# Fitting a minibinder to a four helix bundle

How does a small protein grip a helical surface where aromatic rings and small side chains lie among charged groups? It must cover the nonpolar patches while leaving nearby charges with water or a partner. Here that problem is posed by a four helix bundle protein from Flavobacteriales.

Target sequence: MHNCKELTIWLDSFEIAKVVYDYSAHIPQKEDYGLISQMRRCSVSVPSNIAEGASRSSDKNFCRFLEIVLGSSFELQTQIELSQELFKIEYAMIDELYLKLTKNQKMIRSLINKLRL

Starting binder, 67 residues: SGELLRALRAAGATTPEEIKEVVVRELQGNADPIEAFADLIRYIRERGGDAEDAFEIFFEAYREAQQ

Backbone model:
């Protein structure tokens, strides 16, 4: 069983992945095996590594999973920004998506700091 | 815990639909969703799939279990 912060971080990351699948469907189909595929993979990596780290790891190993998560989250954010610049995609919830990403990153960083004590 | 992993193996679930049905049942039985997702990832990887395959199945199962 996981504490409230771990559940919240995981649920938020899972929700972000769902939004990314919706957002990426607006990217031109020629990117199916480029930005679309890469973006979806990064978005799924976040809740996947949180789940694996939380379920099987000591605090030290969980921190290592969470560092991978932060890397994937920043890469995802960069891919979203790039797709916006390249294709000028109009997406009604784009500001909300960025807010969810930065909030999730901050909460993950906070959890890492707490686990390192 | 490995509860979902054991349930999947016991059912012999092979198709995405069969796997989803087991996941729905376990979530409705109050399985911890974080542990269940980790178990599903492991099961799918054992069968040559990846985390994206697991995510797609789990997304549908999680939504269905809340109905």
């Amino acid at each position: 069983m996981h504490n409230c912060k771990e559940l919240t971080i995981w649920l938020d990351s899972f929700e972000i992945a769902k939004v990314v699948y919706d957002y990426s469907a607006h990217i031109p189909q020629k990117e199916d095996y480029g930005l679309i595929s890469q973006m979806r993979r990064c978005s799924v990596s976040v809740p996947s590594n949180i789940a694996e780290g939380a379920s099987r790891s000591s605090d030290k190993n969980f921190c290592r999973f969470l560092e991978i998560v932060l890397g994937s989250s920043f890469e995802l954010q960069t891919q979203i920004e790039l797709s916006q610049e390249l294709f000028k995609i109009e997406y009604a919830m784009i500001d909300e998506l960025y807010l969810k990403l930065t909030k999730n990153q901050k909460m993950i960083r906070s959890l890492i700091n707490k686990l390192r004590l | 815990s490995g509860e979902l992993l054991r349930a999947l193996r016991a059912a012999g679930a092979t198709t995405p639909e069969e796997i989803k049905e087991v996941v729905v049942r376990e979530l409705q039985g109050n399985a911890d969703p974080i542990e269940a997702f980790a178990d599903l990832i492991r099961y799918i990887r054992e069968r040559g799939g990846d985390a994206e395959d697991a995510f797609e199945i789990f997304f549908e199962a999680y939504r269905e279990a809340q109905q």

All structures and binding effects described here are computed, and none is measured. Each mutant carries replacements in the binder and is compared with the baseline, the best design so far.

## Helix 3, its leading loop and helix 4

Is D32→V/R45→Y an improvement over the starting design?

Result: No, it is a predicted step backward. Binder D32, in the loop, loses its hydrogen bond to target H2, and R45, on helix 3, loses its salt bridge to target E52. Neither new side chain finds a steady partner, although binder E35 gains a hydrogen bond to target H2. Either replacement could be responsible.

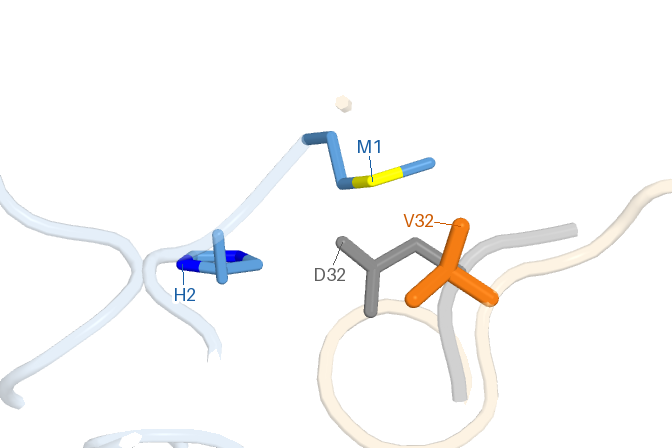
D32→V near target M1 and H2, with the old side chain gray, the new one orange and target residues blue. Dashes in these pictures mark polar contacts in a single prediction; the description keeps to bonds found in a majority of the models.

If only gains in binding count, does F55→Y qualify?

Result: It qualifies; predicted binding goes up. This helix 4 ring still lies against target F14, A17, Y21 and V44, and now hydrogen bonds to the backbone of F14 and K18. The hydroxyl probably adds a polar anchor to an existing fit, though contacts also shift elsewhere. Y55 joins the baseline.

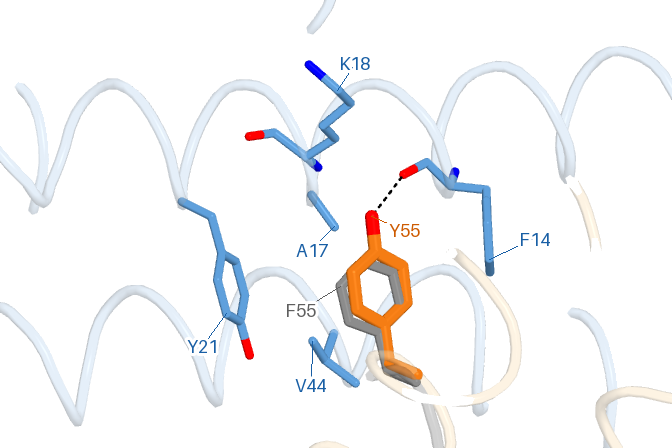
F55→Y among target F14, A17, K18, Y21 and V44.

Does I34→D make the binder stickier?

Result: No, it is predicted to be far less sticky. Isoleucine on helix 3 nestles against target H2, L7, W10 and A51, whereas the mutant cannot be placed reliably. Burying a carboxylate in this largely nonpolar patch is probably too costly.

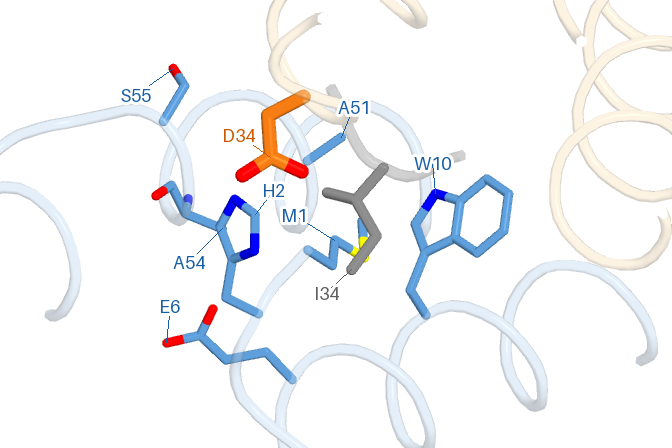
I34→D with target H2, W10, A51 and their neighbours.

Does R42→W/F59→W reduce affinity?

Result: Yes, modelled affinity falls sharply. Binder position 42, on helix 3, has no stable contact before or after. On helix 4, W59 keeps the phenylalanine's contacts with target F14 and K18 and also reaches E15. The contacts do not explain so large a loss.

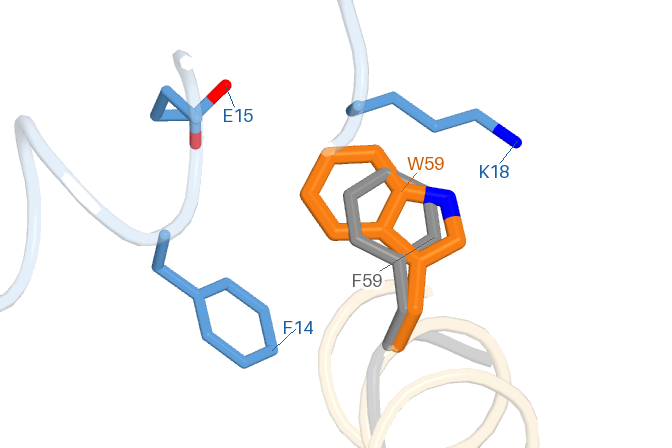
F59→W beside target F14, E15 and K18.

## Around the target's aromatic side chains

Is E56→L an improvement over the baseline?

Result: Yes, a predicted improvement. Glutamate on helix 4 only grazes target Y21, while leucine rests against it, plausibly giving the ring a better nonpolar cover. L56 is carried forward with Y55.

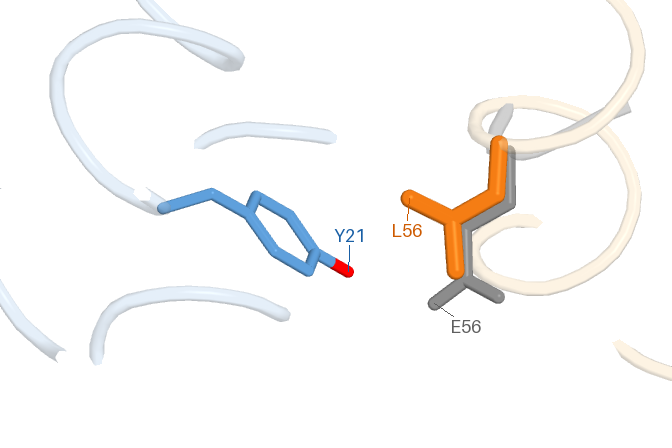
E56→L next to target Y21.

Does F37→I/F58→I make the cut for better binding?

Result: It doesn't; computed binding drops steeply, and the binder sits differently. On helix 3, position 37 keeps target W10 and F14 but loses P47 and S48. On helix 4, position 58 loses target W10 and hardly reaches F14. Isoleucine is hydrophobic too, so ring size and shape likely matter at one or both positions.

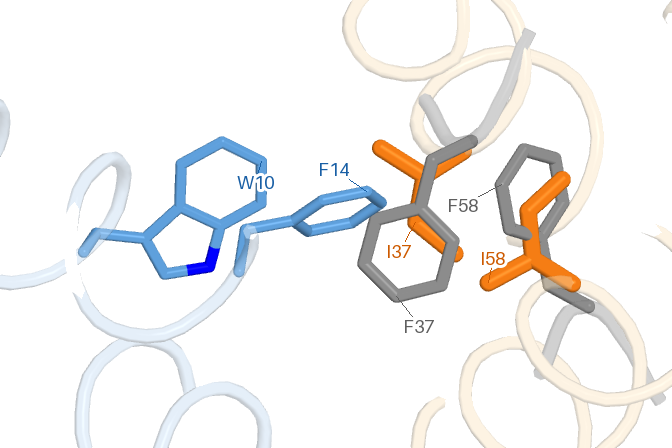
F37→I/F58→I near target W10 and F14, with the baseline overlaid on the mutant's pose.

Does R45→L/F58→S make the binder stickier?

Result: No, far less sticky in the prediction, with no dependable bound arrangement. In the baseline, binder R45 only brushes target E52, while F58 lies against target W10 and F14. Trading that ring for a small polar group is the likelier cause, though this pair cannot prove it.

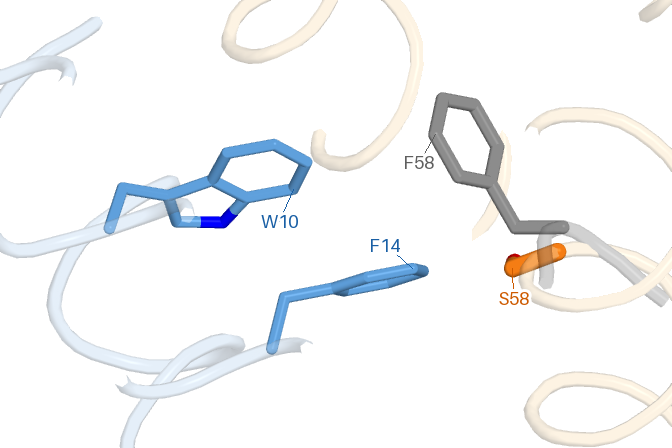
F58→S near target W10 and F14, with the mutant overlaid on the baseline's pose.

Does A51→P/E52→A, on the binder's helix 4, reduce affinity?

Result: Yes, predicted affinity is much lower. Position 51 stays in marginal contact with target V44 and S48. Alanine at 52 gives up a hydrogen bond to target Y21 and a salt bridge to R41, and binder Y55 and L56 both lose their packing against Y21. Proline, lacking a backbone NH, may also disturb the helix.

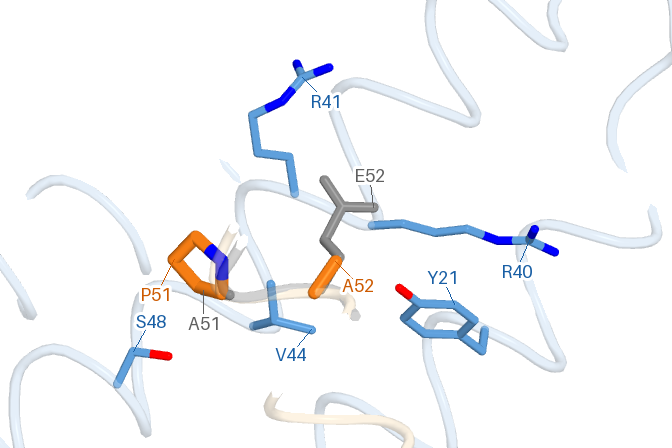
A51→P/E52→A with target Y21, R40, R41, V44 and S48.

Is F58→M an improvement?

Result: No, it is predicted to be on par. Methionine keeps the contact with target F14 but loses W10. A long, flexible nonpolar chain apparently can stand in for the ring. The baseline keeps F58.

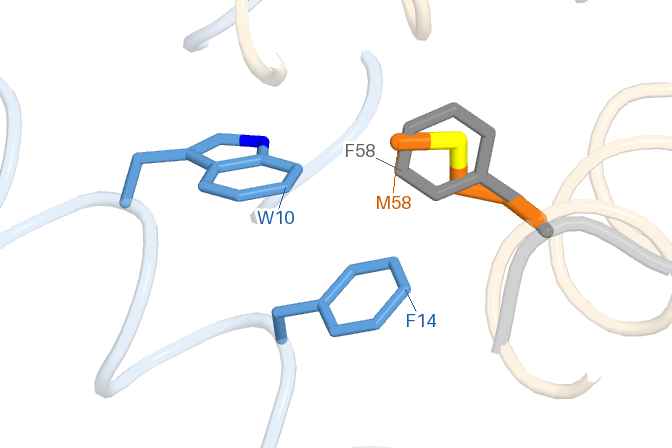
F58→M beside target W10 and F14.

Does Y55→V qualify as a gain in binding?

Result: It doesn't; expected binding goes far down. Valine still touches target F14 and V44, but loses A17, Y21 and the backbone hydrogen bonds. It seems too short to fill the space tyrosine occupies.

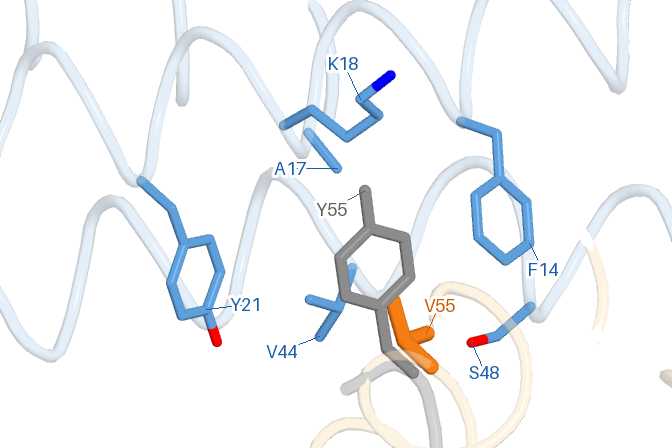
Y55→V among target F14, A17, K18, Y21, V44 and S48.

## The rim and the face of helix 4

Does R42→P make the binder stickier?

Result: No, about equally sticky as modelled. Binder R42 sits near the like charge of target R56, and proline has no lasting contact. Relief of repulsion might be offset by strain in helix 3. R42 stays.

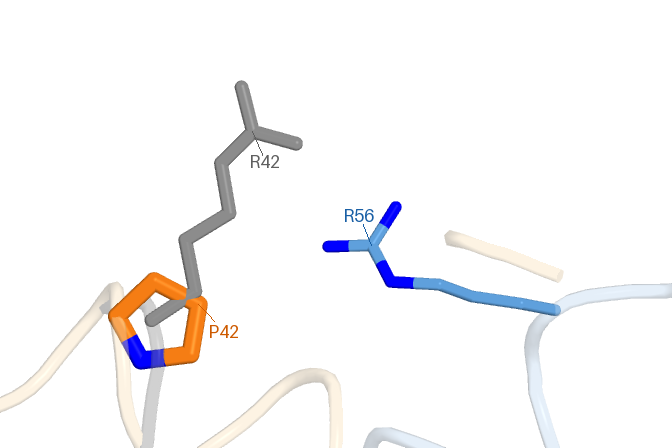
R42→P near target R56.

Does Y55→H reduce affinity?

Result: Yes, computed affinity falls greatly, and no convincing complex emerges. Histidine is aromatic, but smaller and more polar than tyrosine. It probably cannot reproduce the packing across target F14, A17, Y21 and V44 or reach the same backbone partners.

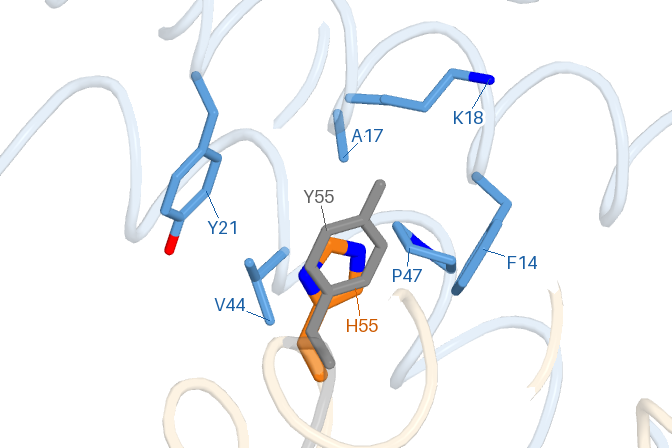
Y55→H among target F14, A17, K18, Y21, V44 and P47.

Is F59→L/Y62→M an improvement over the baseline?

Result: Yes, the prediction improves. On helix 4, leucine retains the contacts with target F14 and K18, while position 62 moves from target L11 to F14. Enclosing that ring more closely may help, but the credit cannot be divided. Both replacements enter the baseline.

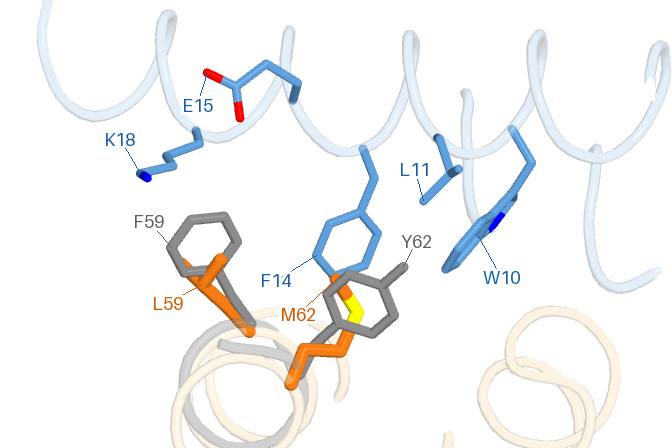
F59→L/Y62→M with target W10, L11, F14, E15 and K18.

## The two ends of the interface

With stronger binding as the requirement, does D32→L qualify?

Result: It doesn't; predicted binding goes down. The loop aspartate now only skims target M1 and H2, and leucine skims H2 alone, so contacts explain little. Aspartate often caps the start of a helix, a role that would also fit the earlier loss in the mutant carrying valine here.

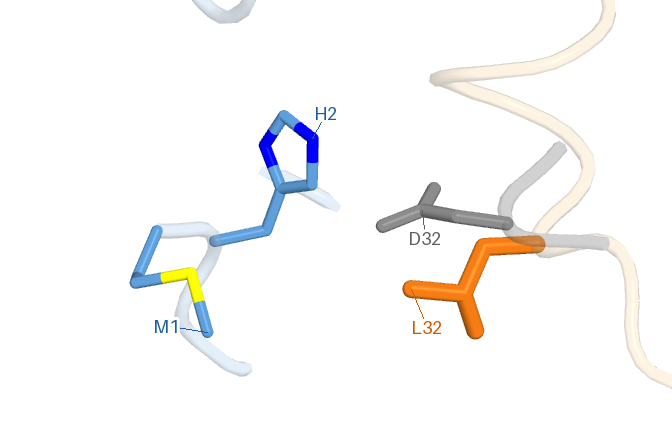
D32→L near target M1 and H2.

Does E52→A alone make the binder stickier?

Result: No, it is predicted to be about equally sticky, despite losing the hydrogen bond to target Y21 and close packing with R41 and V44. This points toward proline as the trouble in A51→P/E52→A, although that earlier baseline also had a salt bridge to lose. Binder E52 stays.

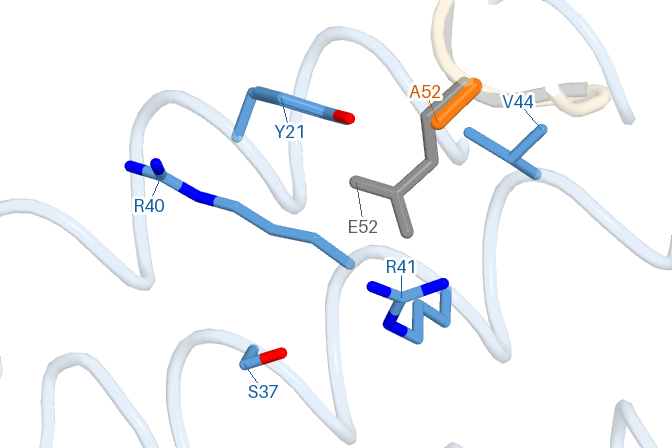
E52→A with target Y21, S37, R40, R41 and V44.

Does E52→W reduce affinity?

Result: Yes, by a wide predicted margin. Tryptophan lies against target Y21, R40 and V44, but the hydrogen bond to Y21 disappears, as does the packing of binder Y55 and L56 against that ring. The bulky indole seems to crowd out its neighbours.

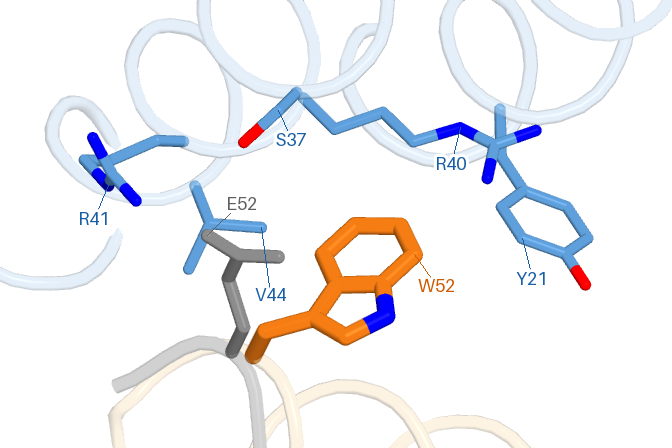
E52→W with target Y21, S37, R40, R41 and V44.

Is P33→M an improvement?

Result: No, computed binding is on par. Both residues touch target W10 from the start of helix 3, and the longer chain finds no new partner. P33 stays.

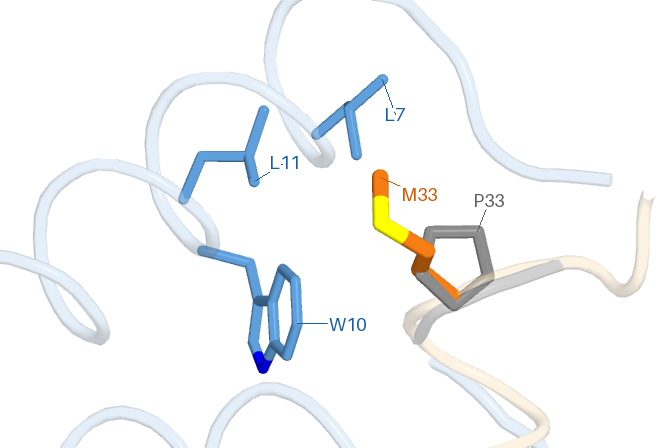
P33→M beside target L7, W10 and L11.

## The whole interface

The best design carries F55→Y/E56→L/F59→L/Y62→M. It is predicted to bind far better than the starting design, and its interface is modelled with confidence.

Final sequence: SGELLRALRAAGATTPEEIKEVVVRELQGNADPIEAFADLIRYIRERGGDAEDAYLIFLEAMREAQQ

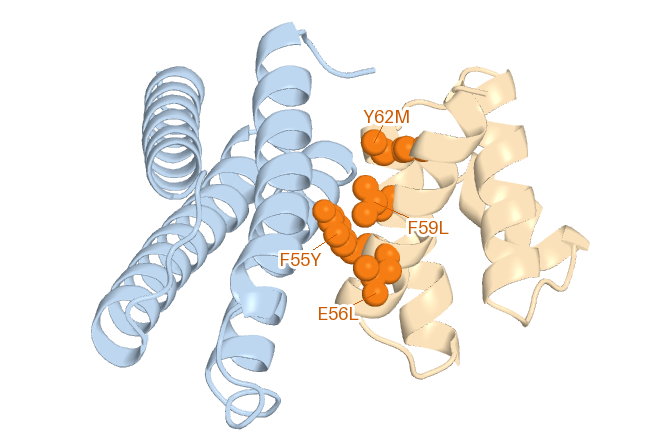
The final complex, with the target pale blue, the binder pale orange and side chains that differ from the start as orange spheres.

What does this target want from a binder?

The predictions favor nonpolar cover for target W10, F14 and Y21. Binder I34 and F37 supply it from helix 3, and position 58 from helix 4, where phenylalanine and methionine do about equally well. At 55, tyrosine is the best residue tried, combining broad packing with hydrogen bonds to the target's backbone. Leucine is favored at 56, as is the pair L59 and M62. Aspartate is worth keeping at 32, while the binder tolerates methionine at 33, proline at 42 or alanine at 52 without gain.

The predictions argue against aspartate at 34, valine or histidine at 55, and tryptophan at 52. Paired replacements also cast doubt on isoleucine at 37, isoleucine or serine at 58, proline at 51, and tryptophan at 42 or 59. Added hydrophobicity alone is not enough: the favored side chains appear to fit against the target's rings without displacing their neighbours.